# Fitting a minibinder to a nuclease domain

A phenylalanine projects from a helix beside an exposed strand edge in our target, a PD-(D/E)XK nuclease domain-containing protein from Anaerostipes sp. Against this surface lies a 64-residue minibinder, which presents a helix, three strands and several loops.

The target sequence is: MRRFWEYGKRMKIRKLFEDNSKIWNRQPLFDAVWKKDTETATKEMNKLLRKTISYHDYKEDFYHAFLAGIFAGAGYMVESNKEHGEGRSDVVVYDSIDGRVVIFEAKYSKTIDAMDQDCQAAIKQIDQRMYAKEYEDSCDEVICYGISFYKKRCTILKK

The starting binder is: EDVFTEVDVLDYPEVLAFLDDEGLSPGEKYRVTAFQNKKGDFLVNVFDKDGNLVRIYLLENLDQ

Computed backbone of the complex, before any changes:
């Protein structure tokens, strides 16, 4: 167990992800997201998730922060909306240059067999709660995805 | 309740000190996003200057 002591704080350090290879390029993921290529987007996201060192609980907030962080780190403006209970759990990614926005509604599957159904539930929630309406007047294109996470896997489906 | 909410990493000198020890301080070479929960744990994402994700850390607060 690695620990760190600074500023009167003790912290246990877990490295959840490391990519020193310089071979891995995230541009195919971003290209697929903007091109609405869910098969490639799923594949590329799964490559990233496989590189994650074991995270014991795979809690919902890890996936939410991971998803938001990927895009924010690439320089996109990102909004993160998470409500308690059965409420909203989305990540909104802006491409201000091209006037586009992507909305991801995230679900956290309990089994691998539930992942597709949970993605469809996420898409229905976007429609039923009209999440896209907020952006339709200010953006030229609004792209909506459901994403379901299970351990080191995800499924991304388009509305 | 382990909801992580985004925070400004510059407000948390303990995280900055850890990143400095790792050689990953935010600046010209690296961009960092950080999230904190109510327990004081941090999820820290580190990106290179080209936007590639190079590290994710979970820093669990042992004083809570």
């Amino acid at each position: 167990m690695r620990r760190f002591w600074e500023y009167g704080k003790r912290m246990k350090i877990r490295k959840l992800f490391e990519d020193n290879s310089k071979i891995w390029n995230r541009q195919p993921l971003f290209d697929a997201v903007w091109k609405k290529d869910t098969e490639t987007a799923t594949k590329e996201m799964n490559k990233l998730l496989r590189k994650t060192i074991s995270y014991h609980d795979y809690k919902e907030d890890f996936y939410h922060a991971f998803l938001a962080g990927i895009f924010a780190g690439a320089g996109y403006m990102v909004e993160s909306n998470k409500e308690h209970g059965e409420g909203r759990s989305d990540v909104v990614v802006y491409d201000s240059i091209d006037g586009r926005v992507v909305i991801f509604e995230a679900k956290y599957s309990k089994t691998i067999d539930a992942m597709d159904q949970d993605c469809q539930a996420a898409i229905k929630q976007i429609d039923q709660r009209m999440y896209a309406k907020e952006y339709e007047d200010s953006c030229d294109e609004v792209i909506c995805y459901g994403i379901s996470f299970y351990k080191k896997r995800c499924t991304i489906l388009k509305k | 309740e382990d909801v992580f909410t985004e925070v400004d990493v510059l407000d948390y000198p303990e995280v900055l000190a850890f990143l400095d020890d790792e050689g990953l301080s935010p600046g010209e070479k690296y961009r960092v996003t950080a999230f904190q929960n109510k327990k004081g744990d941090f999820l820290v994402n580190v990106f290179d200057k080209d936007g590639n994700l190079v590290r994710i850390y979970l820093l669990e607060n042992l004083d809570q």

Every structure here is computed, and every effect on binding is a prediction drawn from the modelled interface, with nothing measured. Each candidate edits the baseline, meaning the best design so far, and edited residues always belong to the binder.

## Strand 3 and the N-terminal loop

Binder R55 forms a salt bridge with target E18 and a hydrogen bond with target N20, but also rests against the like-charged target K15. Is R55->S better than the baseline, worse, or the same? Worse, by prediction. The candidate finds no reliable pose, suggesting that the starting interface gains more from those polar links than it loses to repulsion.

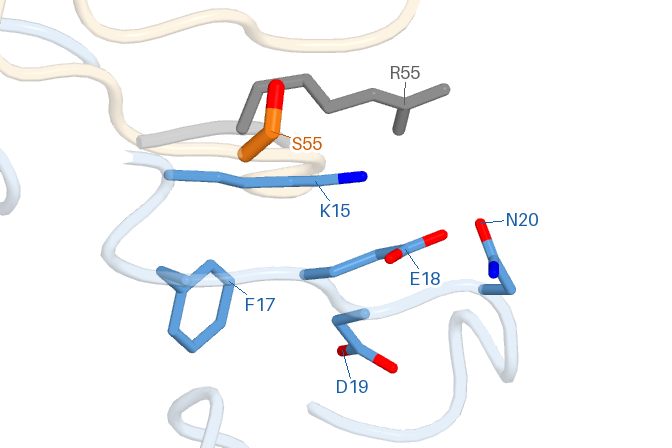
R55->S is shown with the old side chain gray, the new one orange, and target K15, F17, E18, D19 and N20 blue. The close-ups each come from a single predicted structure, whose polar contacts are dashed; only those that persist from model to model count as bonds in the text.

Binder V3 makes a backbone hydrogen bond to target D61, while binder I56 pairs its backbone with target L16 and F17 and touches both, along with target F66. Should we worry that V3->P/I56->L might wreck binding? Yes, binding is predicted to worsen. With no dependable pose to inspect, we cannot say which edit is responsible.

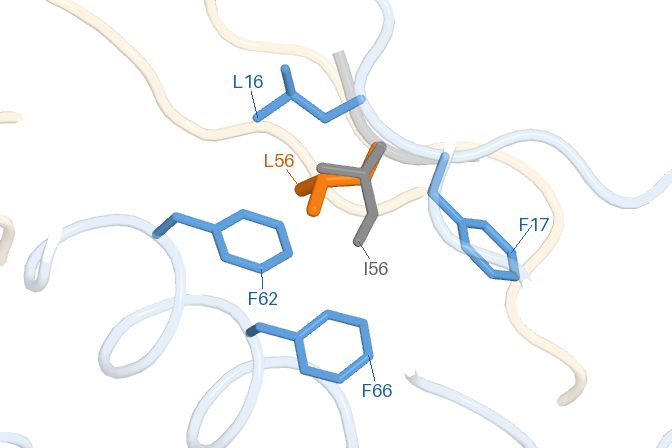
I56->L is shown with target L16, F17, F62 and F66.

R55->S/I56->A changes both the arginine that reaches target E18 and the isoleucine against target L16, F17 and F66. Is a colleague right to think it binds more poorly than the baseline? Yes, the prediction agrees. Its placement is uncertain, plausibly because the shorter side chains surrender polar links and buried nonpolar surface together.

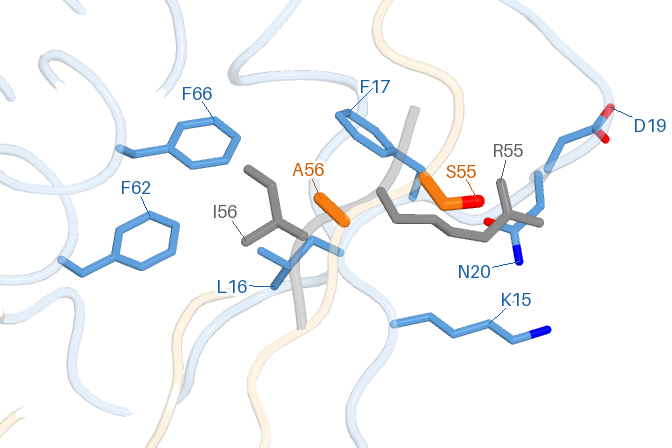
R55->S/I56->A is shown with target residues including K15, L16, F17, N20 and F66.

## The face of the sheet

On binder strand 2, L43 leans on target F62, and N45 only grazes target A65 and G69. Where does L43->R/N45->E stand relative to the baseline? Behind it in predicted binding. No convincing pose emerges. Charged groups are costly to strip of water, so they probably suit this nonpolar patch poorly.

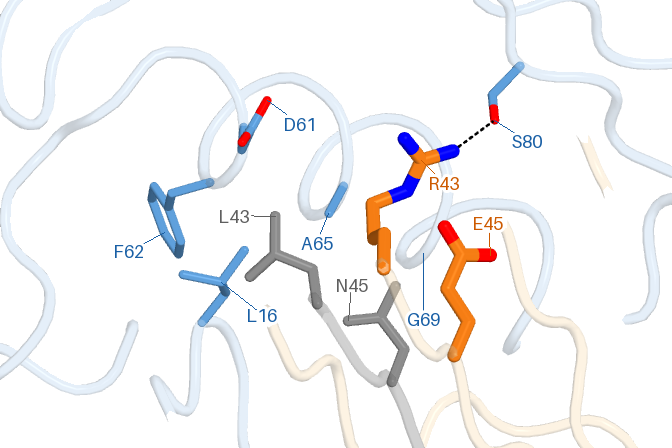
L43->R/N45->E is shown with target residues including D61, F62, A65 and G69.

N45->F/I56->M replaces that same asparagine near target A65 and G69, and the isoleucine against target L16, F17 and F66. Would it be worth keeping? Yes, predicted binding improves greatly, and this becomes the baseline.

Binder F45 settles against target F66 and G69, while binder M56 retains the backbone bond to target L16 and contact with target L16 and F66. Nearby, binder F4, T33 and F35 pick up target A65, A72 and A68, respectively. Glycine has no side chain, so target G69 probably leaves room for a ring to lie close to the helix, although the paired edits share the credit.

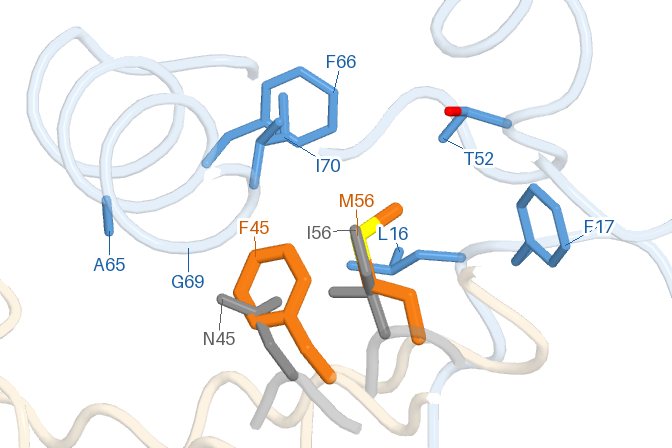
N45->F/I56->M is shown with target residues including L16, F17, A65, F66 and G69.

Binder V54 now touches target I23, and binder M56 lies against target L16 and F66. True or false: with V54->N/M56->T, binding falls below the baseline? True, it is predicted to bind far less well. The pose is unresolved, but both edits put polar groups where nonpolar contacts stood, a likely cost.

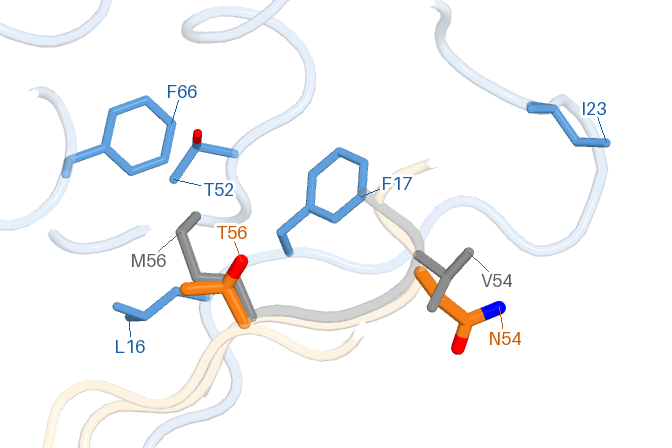
V54->N/M56->T is shown with target L16, F17, I23, T52 and F66.

Binder D48 brushes target I23, and binder Y57 lies along target K15. Is D48->L/Y57->Q better, worse, or the same? Far worse in predicted binding. The leucine meets target I23, while the glutamine keeps target K15 and hydrogen-bonds to the backbone of target R14. These local contacts do not explain the drop, though binder E14 and A17 lose contacts farther away.

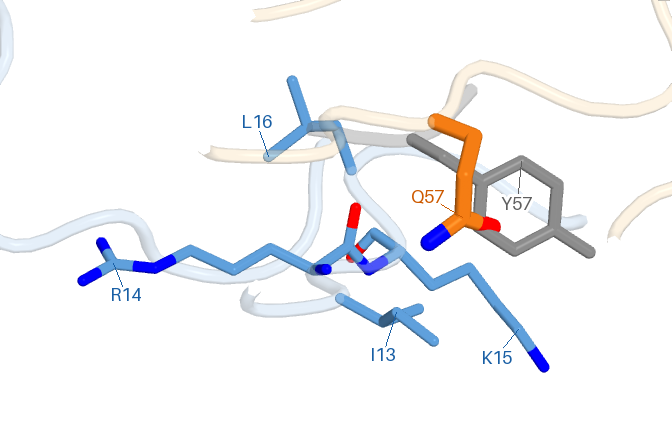
Y57->Q is shown with target I13, R14, K15 and L16.

Binder F45 covers target F66 and G69, and binder F47 rests on target R26. Is there reason to fear for binding with F45->H/F47->L? Yes, it is predicted to weaken sharply. The histidine keeps target G69 but loses target F66, and the leucine meets target G73 instead of R26. The smaller side chains probably cover this surface less fully, and histidine is also more polar.

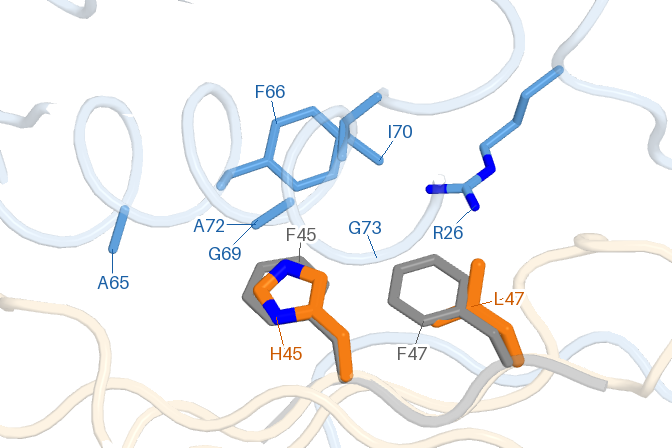
F45->H/F47->L is shown with target residues including R26, F66, G69 and G73.

M56->L changes only the methionine against target L16 and F66. Is it true, as a colleague suspects, that this candidate binds more poorly? No, it is predicted to bind more strongly, and it becomes the baseline.

The contacts stay the same, so they offer no explanation; perhaps leucine fills the space with less flexibility to lose. Leucine here also appears in the unsuccessful V3->P/I56->L, a reminder that a losing pair does not rule out its members in another setting.

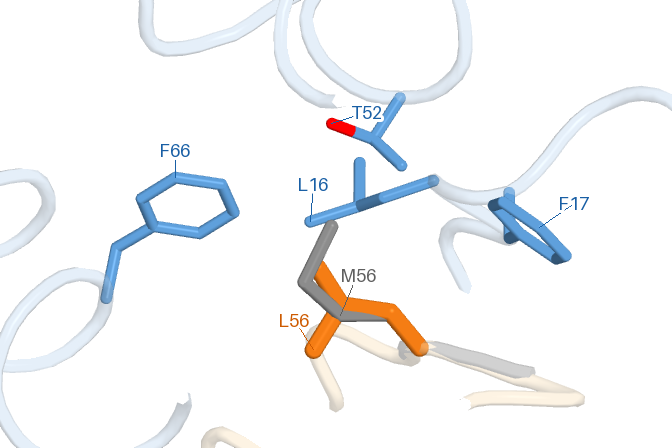
M56->L is shown with target L16, F17, T52 and F66.

## The loops and the surfaces between them

Binder F4 touches target D61, F62 and A65, while binder E14 contacts target M11 and forms a salt bridge with target K9. Where does F4->N/E14->I stand against the baseline? Behind it, as modelled. The asparagine bonds to the backbone of target D61 but loses target F62. The isoleucine meets target F4, E6 and M11 but cannot form a salt bridge. Either loss could outweigh the gains.

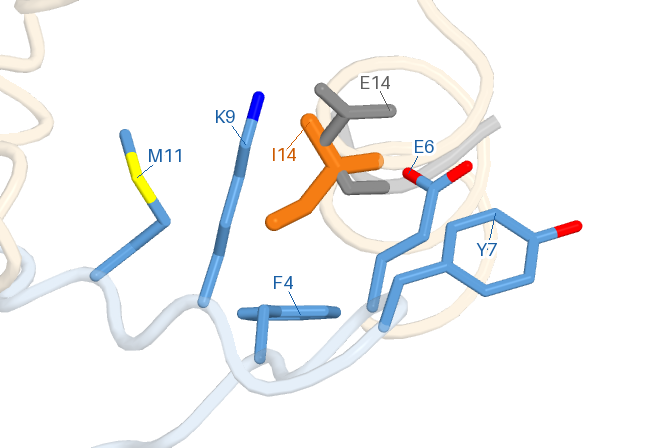
E14->I is shown with target F4, E6, Y7, K9 and M11.

Binder L56 nestles against target L16 and F66. If L56->Y were adopted, would it be worth keeping? No, predicted binding declines steeply. Tyrosine keeps those partners and adds target T52 and F62, yet binder F4 and A17 lose contacts elsewhere. The bulky, polar-tipped ring may disturb how the binder sits: touching more residues need not mean fitting better.

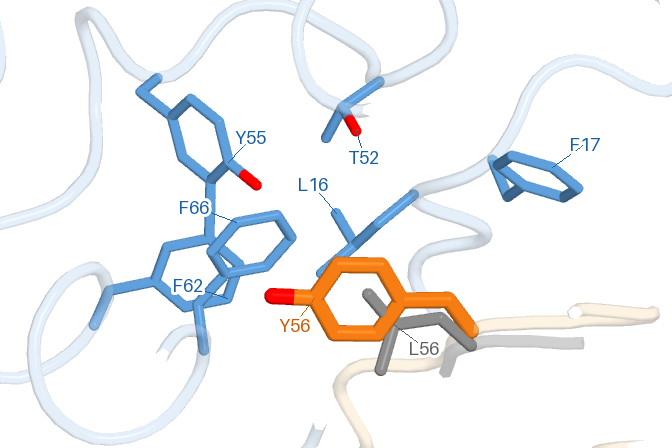
L56->Y is shown with target L16, F17, T52, Y55, F62 and F66.

In the loop before strand 3, binder G51 makes a backbone hydrogen bond to target R26, and binder N52 touches target I23, W24 and N25. True or false: G51->A/N52->W no longer binds as well as the baseline? True, and by a wide predicted margin. The alanine has no lasting target contact, and the tryptophan lies against target K22 and I23. Glycine permits backbone angles that alanine resists, so the turn may be strained, or the tryptophan may be too large.

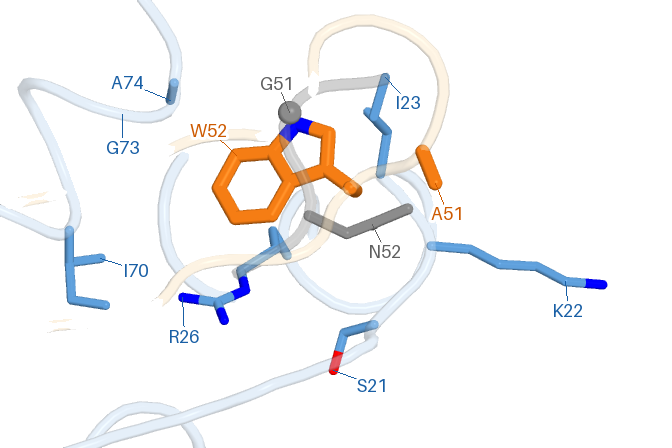
G51->A/N52->W is shown with target residues including K22, I23, R26 and G73.

Binder V3 bonds through its backbone to target D61 and touches target K82. Binder R55 now contacts target N20 and remains near the positive target K15. Is V3->P/R55->A better, worse, or the same? Better, by prediction, and both edits enter the baseline.

The proline rests on target D61, the alanine skims target F17, and the binder's D50 to N52 loop gains hydrogen bonds with target N25 and R26. Proline may steady the N-terminal loop. Unlike in the starting design, the arginine has no salt bridge to give up, so removing it may relieve repulsion cheaply. Neither edit is tested alone.

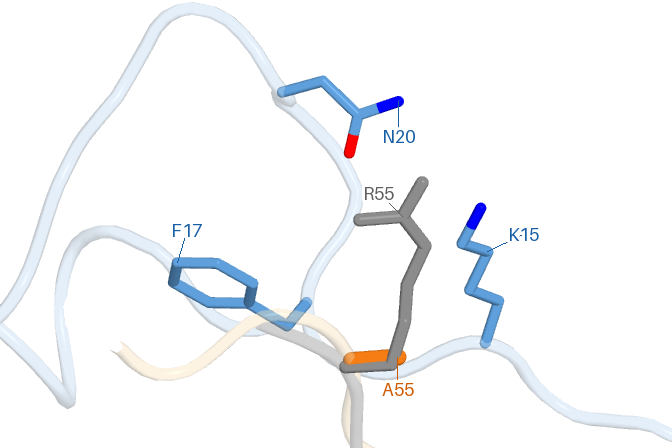
R55->A is shown with target K15, F17 and N20.

## The sheet and helix 1

Binder F45 sits on target F66 and G69, and binder L59 on target M11 and I13. Should we worry about F45->G/L59->T? Yes, binding is predicted to worsen greatly. No trustworthy pose remains, probably because the candidate withdraws nonpolar bulk from separate patches at once.

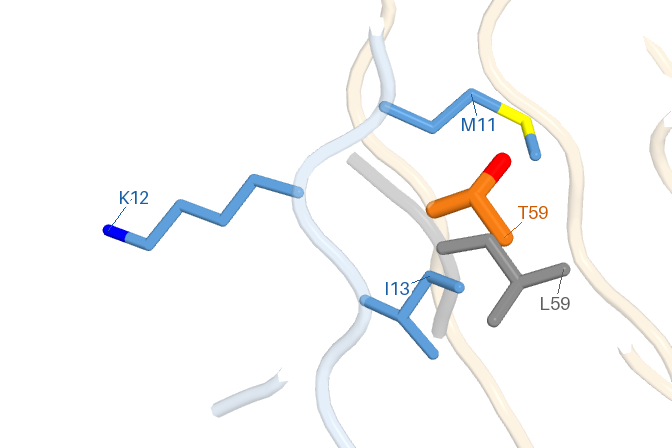
L59->T is shown with target M11, K12 and I13.

N37->Q/L59->V alters an asparagine with no consistent target partner and the leucine against target M11 and I13. Is a colleague right to expect poorer binding? Yes, that is the prediction. The glutamine reaches target D61 and F62, but the valine only brushes target F4, M11, K12 and I13. Valine may be too short, although the glutamine could also contribute.

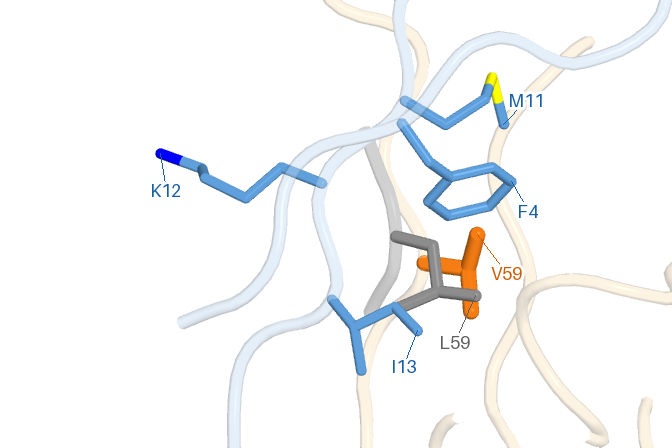
L59->V is shown with target F4, M11, K12 and I13.

On binder helix 1, P13 touches target Y7, and A17 fits against target F4, E6 and Y7. Where does P13->Y/A17->Y stand? Behind the baseline in computed binding. The pose shifts, neither tyrosine holds a target contact, and binder E14 parts from target K9 and M11. The original arrangement seems to lack room for one or both rings.

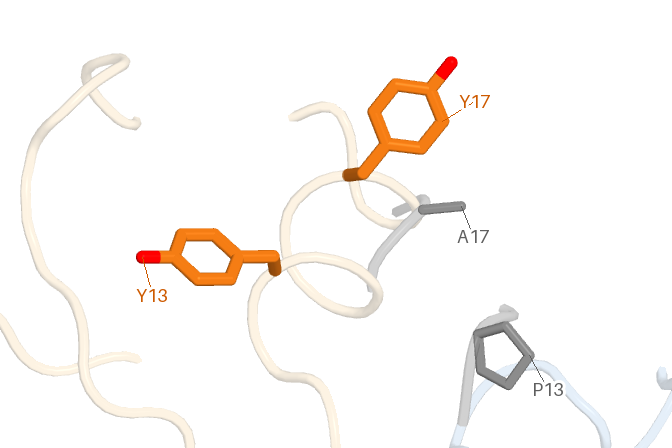
P13->Y/A17->Y is shown with the old binder laid onto the new pose and no target residue close enough to draw.

## The whole interface

The best design carries V3->P/N45->F/R55->A/I56->L. It is predicted to bind far better than the start, with a confidently modelled interface.

Its sequence is: EDPFTEVDVLDYPEVLAFLDDEGLSPGEKYRVTAFQNKKGDFLVFVFDKDGNLVALYLLENLDQ

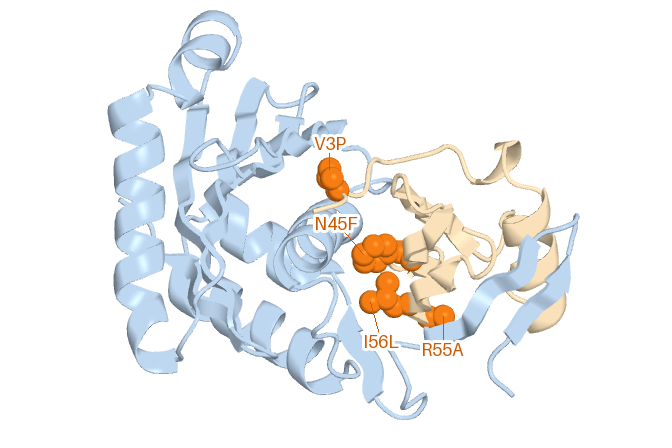
The final complex is shown with the target pale blue, the binder pale orange, and side chains that differ from the start as orange spheres.

What does this target want? The predictions favor a binder strand whose backbone pairs with target K12, R14 and L16, beside a nonpolar sheet face covering target F62, A65, F66 and G69. On the binder, they favor phenylalanine at 45 and leucine at 56, where it outperforms both methionine and tyrosine. Evidence from paired edits also supports keeping binder F4, L43, F47 and L59 as nonpolar contacts, E14 opposite target K9, and the G51 and N52 turn. Proline at binder position 3 with alanine at 55 is favored once F45 and L56 are in place.

The predictions argue against charged or polar groups on the binder's nonpolar face, shorter side chains at its positions 45 and 59, and large rings at its positions 13, 17, 52 and 56, though of these only the ring at 56 is tested alone.